# Substitutions in a nanobody designed against Pseudomonas DnrO

The target was the DnrO protein from Pseudomonas, and the sequence used may represent a single domain. The binding site comprised a largely hydrophobic helical surface, bordered by charged residues, and a short strand preceded by a loop. All structures and effects on binding were computational predictions rather than measurements.

Target sequence: MTMHYRSLLLPLLLGSLSLGTATASLAAGGHDHHQHGDSAQTLRLDNGKRWVTDAPLRKAMGELGSALHATHDAIHQDRLPTAEYERLAALVNDRVAYMVKNCSLPEQADAQLHLIIASLMAGAEEMAGHGGEGRRAGAVRVIMALNDYGSHFDDPTFKRF

Starting nanobody sequence: ELQLVESGGGLVQAGGSLTVSCAASGDIRNILVMGWSRQAPGKERELVAEILGRTIENYADTVKGRFTISRDNAKNTLYLQMNSLKPEDTAMYYCAALRLTSGYEFRRHWGQGTQVTVSG

Residues were numbered sequentially along each chain, not by an antibody scheme. In the starting model, the nanobody's first binding loop, CDR1, lay over target Ala118 and Ala122, while CDR2 covered the patch around target Val100. CDR3 touched the helices and formed backbone hydrogen bonds with the target strand at Ser39 and Gln41.

## Y104R

Tyr104 in CDR3, which rested against target Arg141, was replaced by arginine. The predicted effect was large and positive, and the substitution was carried forward.

In a shifted pose, Arg104 lay against target Met144 and Asp148 and formed a salt bridge with the latter. The backbone of binder Gly103 also gained a hydrogen bond to target Arg141. A long, positive side chain probably suited this edge of the site because it could cover the methionine while reaching the carboxylate.

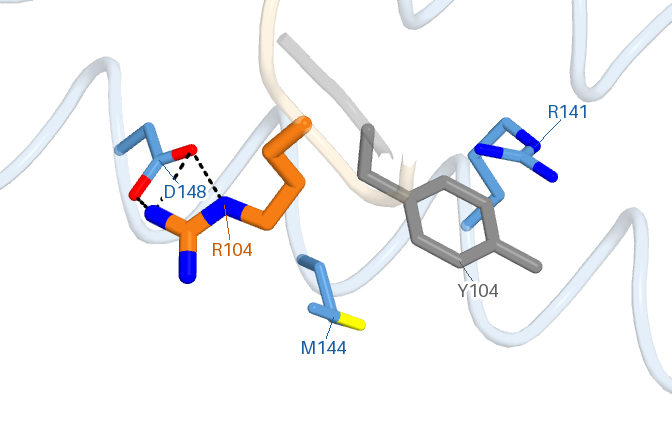
Y104R, with the old side chain in gray, the new one in orange and target Arg141, Met144 and Asp148 in blue. These views use one predicted model apiece and draw its polar contacts as dashes; a bond that most other predictions lack is treated as absent in the text.

## R107Y

Arg107 in CDR3 contacted target Ser39 and was exchanged for tyrosine. This variant underperformed the best design so far in silico, so arginine stayed.

The binder moved, and the ring lay across target Asp38, Ser39 and Ala40. Binder Arg45 gained a hydrogen bond to target His36, and binder Phe106 met target Gln41. The added contacts did not explain the result, although arginine may have been a better match for this polar stretch.

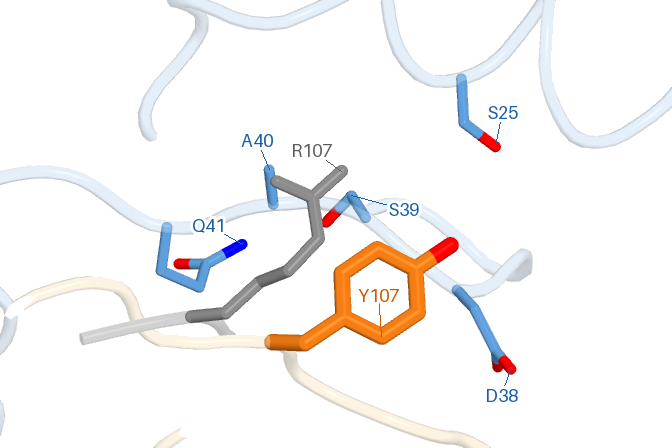
R107Y beside target Asp38, Ser39, Ala40 and Gln41.

## E105R

This substitution reversed the charge of Glu105 in CDR3, which only grazed target Gln41. It was predicted to be very harmful and was discarded.

The variant could not be placed reliably on the target, leaving the cause uncertain. One possibility was repulsion within a loop that already carried Arg104, Arg107 and Arg108.

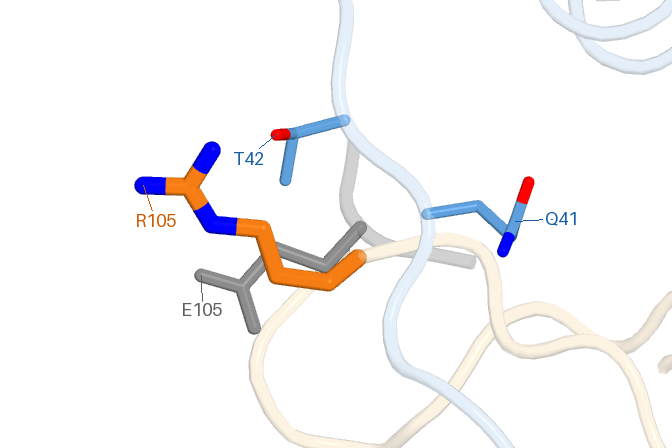
E105R near target Gln41 and Thr42, with the variant superimposed on the earlier design's pose.

## I56L

Ile56 in CDR2 sat on a hydrophobic patch of target Val96, Ala97, Val100 and Met121. Changing it to its isomer leucine had a negative predicted effect, and isoleucine was retained.

Leu56 merely brushed target Val96 and Met121. As the pose changed, binder Leu52 and Asn58 left target Val100, and binder Gly103 lost its hydrogen bond. New contacts from binder Asn30, Phe106 and Arg107 apparently did not compensate. The patch seemed to favor the shape of isoleucine, which branches closer to the backbone.

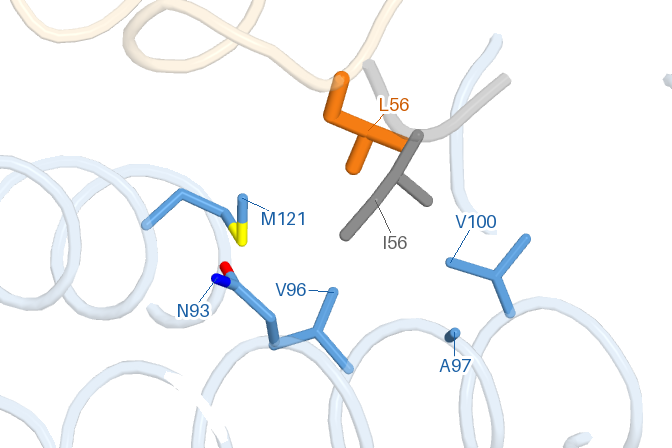
I56L among target Asn93, Val96, Ala97, Val100 and Met121.

## R107K

Lysine replaced binder Arg107, which lay against target Ser39, preserving the positive charge. The variant underperformed by a wide margin in silico and was dropped.

Lys107 contacted target Asp38 instead, and in the altered pose binder Ile56 lost contact with target Val100. Together with R107Y, this suggested that the position depended on arginine's reach or flat guanidinium group, beyond charge alone.

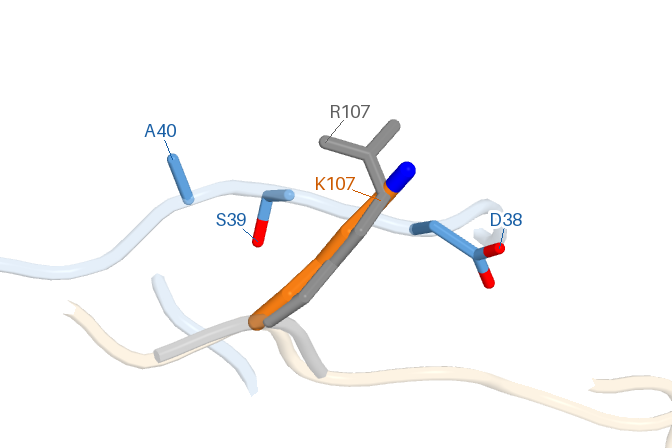
R107K with target Asp38, Ser39 and Ala40, the earlier binder overlaid on the new pose.

## F106L

Phe106 in CDR3 covered target Leu115, Ala118 and Ser119 while pairing with the backbone of target Gln41. Its replacement by leucine was predicted to be strongly harmful and was not kept.

Leu106 preserved the backbone bond and the Leu115 contact but no longer reached Ala118 or Ser119. The binder also shifted, gaining some packing elsewhere but losing, among other contacts, the salt bridge from its Arg104 to target Asp148. The larger ring probably helped to seat CDR3 against the helix.

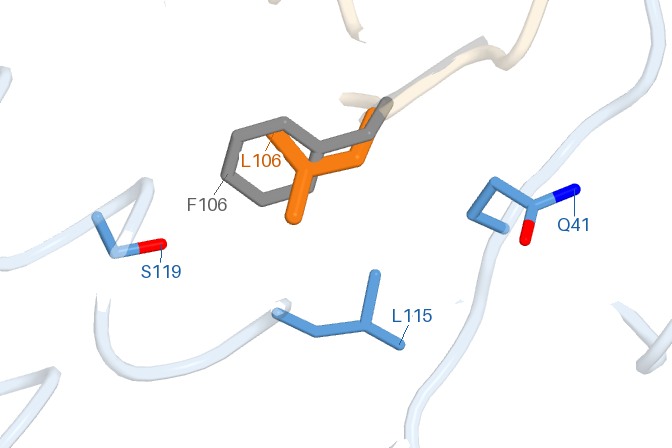
F106L with target Gln41, Leu115 and Ser119, the earlier binder overlaid on the new pose.

## R108D

Arg108 in CDR3, which paired with the backbone of target Ser39 and leaned on target Gln41, was changed to aspartate. The predicted effect was strongly negative, and the best design so far stood.

No dependable model of the complex emerged. A short, acidic side chain may have both given up the Gln41 contact and been repelled by nearby target Asp38.

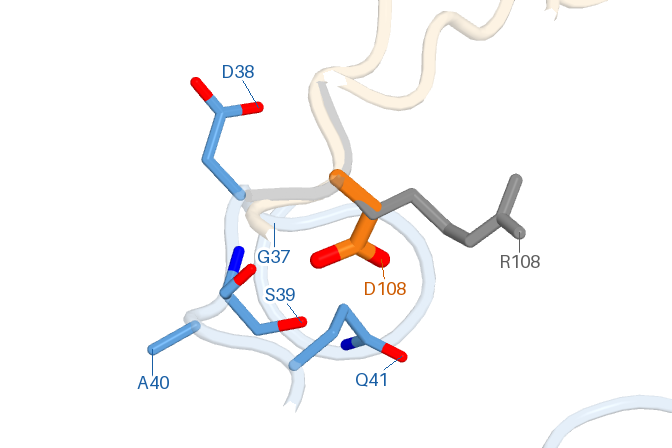
R108D along target Gly37 to Gln41, with the variant superimposed on the earlier design's pose.

## R54E

Arg54 in CDR2 formed a salt bridge with target Glu125. With glutamate in its place, the nanobody underperformed in silico, and the substitution was set aside.

The pose shifted, and Glu54 lay close to the likewise negative Glu125. Turning an attraction into a repulsion was the likely cause.

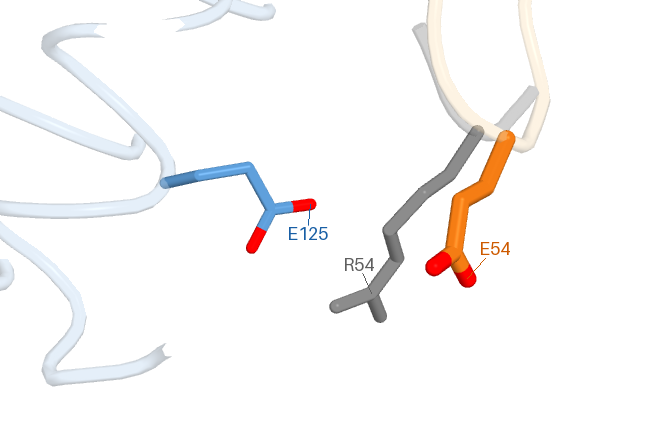
R54E and target Glu125, the earlier binder overlaid on the new pose.

## R108N

Neutral asparagine was substituted for binder Arg108, the partner of target Ser39 and Gln41. This was predicted to be highly harmful, so arginine remained.

Asn108 kept the backbone bond to Ser39 but lost the packing against Gln41. The repositioned binder picked up contacts with target Leu8 and Arg141, while its Leu32 left target Ala122, its Leu52 left target Val100 and its Arg54 lost the salt bridge. Backbone pairing alone appeared insufficient to hold the pose.

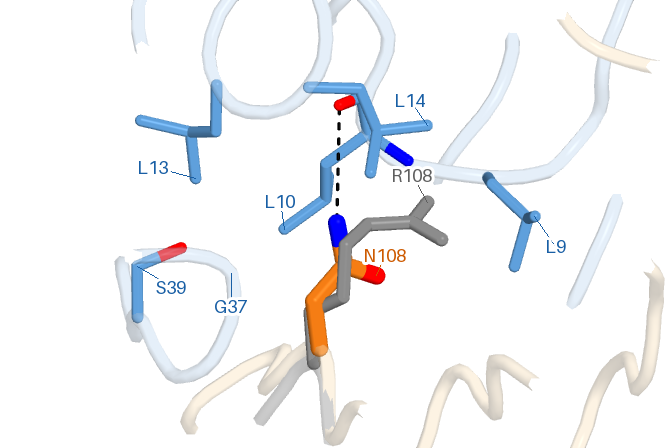
R108N with target Leu9, Leu10, Leu13, Leu14, Gly37 and Ser39, the earlier binder overlaid on the new pose.

## L52S

Leu52 in CDR2, in contact with target Val100, became serine. The variant greatly underperformed the best design so far in silico and was not pursued.

Its position on the target was too uncertain for contacts to be assigned. A small, polar side chain presumably could not replace leucine's hydrophobic cover over the valine.

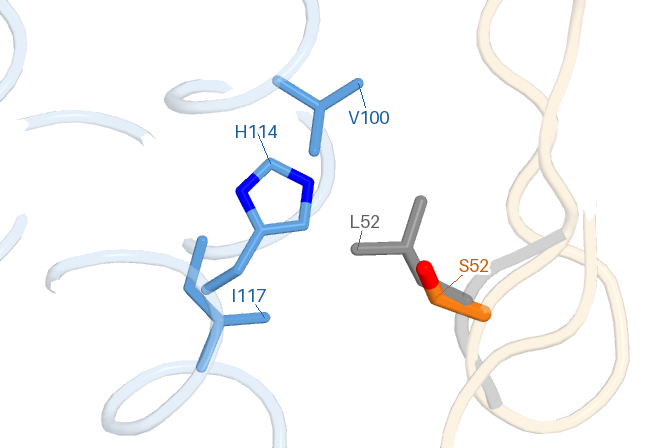
L52S near target Val100, His114 and Ile117, with the variant superimposed on the earlier design's pose.

## L32I

Leu32 in CDR1 lay over target Ala118 and Ala122 and was exchanged for isoleucine. The substitution was predicted to be helpful and joined Y104R in the best design so far.

Ile32 touched the same alanines, while the pose adjusted and binder Trp110 lost contact with target His36. These contacts offered no clear explanation, though isoleucine may have fitted the shallow alanine surface better.

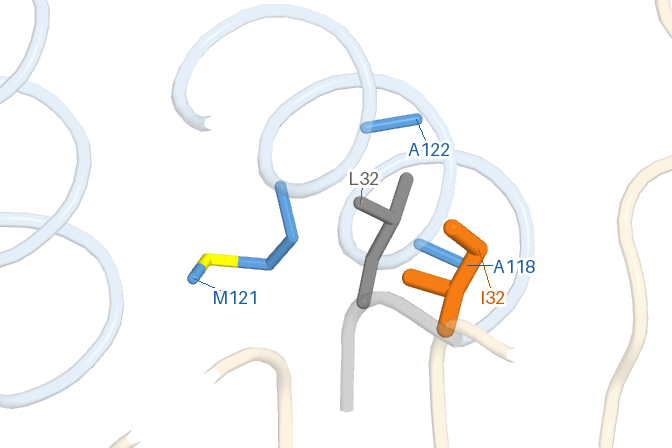
L32I facing target Ala118, Met121 and Ala122.

## R107Y in the Ile32 background

Tyrosine again replaced binder Arg107, which still rested on target Ser39. Here the predicted effect was large and negative, and the variant was discarded.

Tyr107 contacted target Ala40 in a shifted pose. Binder Arg104, Phe106 and Trp110 lost their packing against target Met144, Ser119 and Gly37, respectively. The results at this position suggested that arginine helped to set the placement of CDR3.

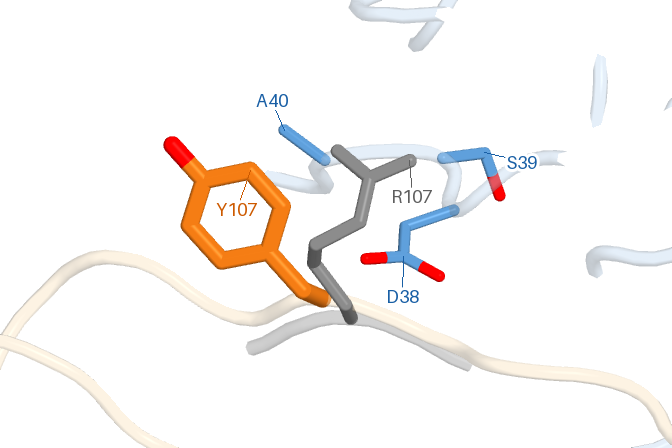
R107Y in the Ile32 background, beside target Asp38, Ser39 and Ala40.

## R108S

Binder Arg108 now hydrogen-bonded to target Gln41, besides lying against it and pairing with target Ser39. A variant carrying serine here underperformed severely in silico and was not retained.

Ser108 kept the backbone pairing and added a hydrogen bond to Ser39, but lost Gln41. As the binder moved, CDR3 gained other packing, while binder Glu50 lost a hydrogen bond to target His114 and binder Arg104 left target Met144. As with aspartate and asparagine, the loss of arginine's length or charge probably mattered.

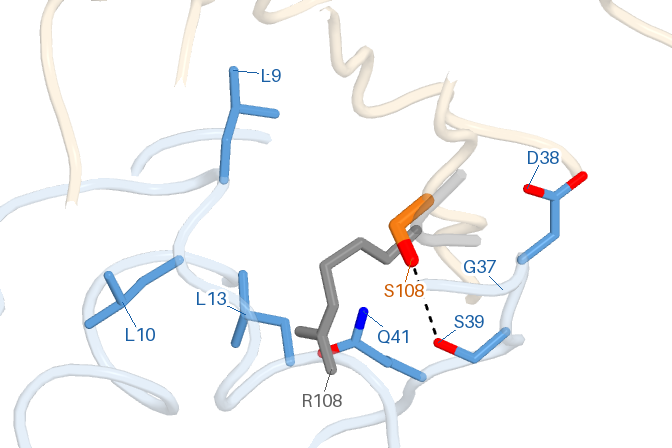
R108S with nearby target residues, including Gly37, Asp38, Ser39 and Gln41.

## V33I

Val33 in CDR1, which made only glancing contact with target His114 and Ala118, was enlarged to isoleucine. This variant outperformed the best design so far in silico and took its place.

The pose adjusted, and Ile33 settled against Ala118. The extra carbon probably closed a small gap while preserving valine's branching near the backbone.

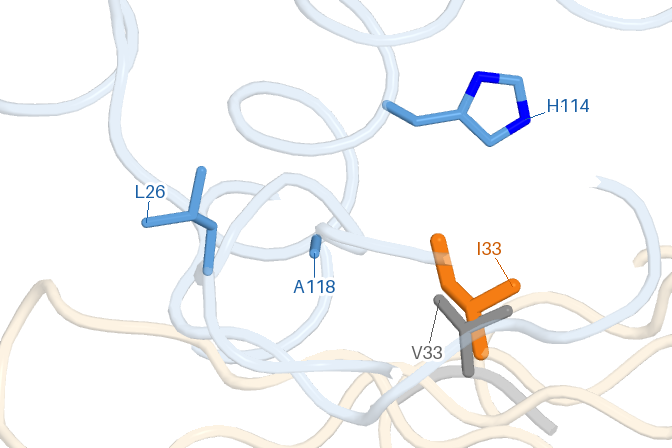
V33I near target Leu26, His114 and Ala118.

## R54G

Binder Arg54 lay against target Glu125 and His130 and formed a salt bridge with the glutamate. Replacing it with glycine was predicted to be harmful, and arginine was kept.

Gly54 made no consistent contact with the target in the shifted pose. The loss of the salt bridge, shared with R54E, was the simplest interpretation.

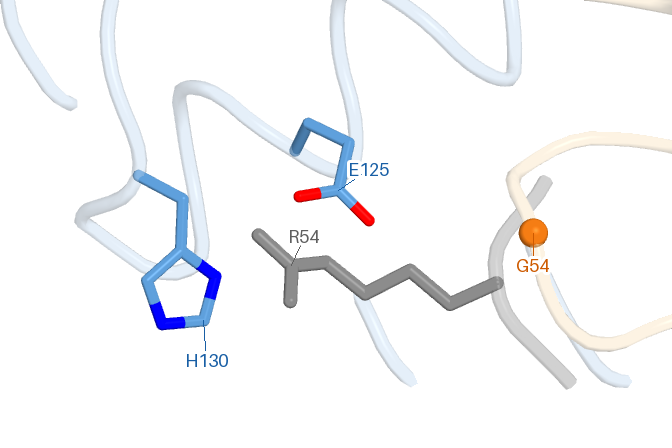
R54G opposite target Glu125 and His130.

## L52W

Tryptophan replaced binder Leu52, which rested on target Val100. A strongly negative effect was predicted, and the substitution was not adopted.

Trp52 reached target Val100, His114, Ile117 and Met121. The pose changed, however, and binder Ile56 traded target Asn93 and Met121 for Val100. The bulky ring may have displaced this neighbor, which, alongside L52S, pointed to a preference for a medium-sized hydrophobic residue.

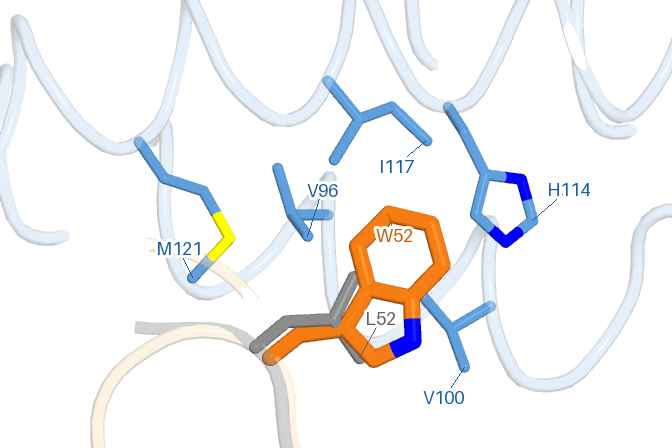
L52W among target Val96, Val100, His114, Ile117 and Met121.

## The resulting design

The best design overall combined Y104R, L32I and V33I. It far outperformed the starting nanobody in silico, and its interface was predicted with confidence.

Final sequence: ELQLVESGGGLVQAGGSLTVSCAASGDIRNIIIMGWSRQAPGKERELVAEILGRTIENYADTVKGRFTISRDNAKNTLYLQMNSLKPEDTAMYYCAALRLTSGREFRRHWGQGTQVTVSG

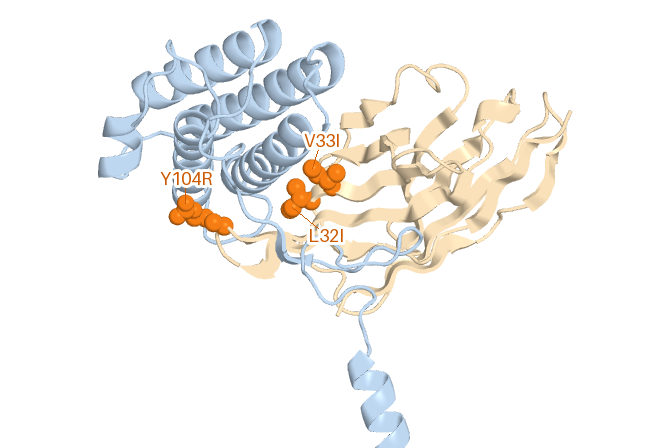
The whole final complex, with the target in pale blue, the binder in pale orange and the side chains changed by L32I, V33I and Y104R as orange spheres.

## What the predictions favored against DnrO

On the helical surface, the predictions favored closely fitted hydrophobic side chains. Binder Ile32 and Ile33 covered the area around target Ala118, binder Leu52 met target Val100, and binder Ile56 sat by target Val96 and Met121. The ring of binder Phe106 spanned target Leu115, Ala118 and Ser119. At the acidic borders, arginine was preferred at binder positions 54 and 104, opposite target Glu125 and Asp148.

Along the target's strand and adjoining loop, the backbones of binder Phe106, Arg108 and Trp110 bonded to target Gln41, Ser39 and Asp38, respectively. Side chains mattered here too, since binder Glu105, Arg107 and Arg108 were favored over every replacement tried.

The predictions argued against reversing charges in this part of CDR3, shortening binder residues 106 or 108, removing the salt bridge at 54, or making 52 either small and polar or very bulky. They also warned against assuming that conservative substitutions such as I56L and R107K were safe, or that added contacts would raise predicted affinity when existing ones were displaced.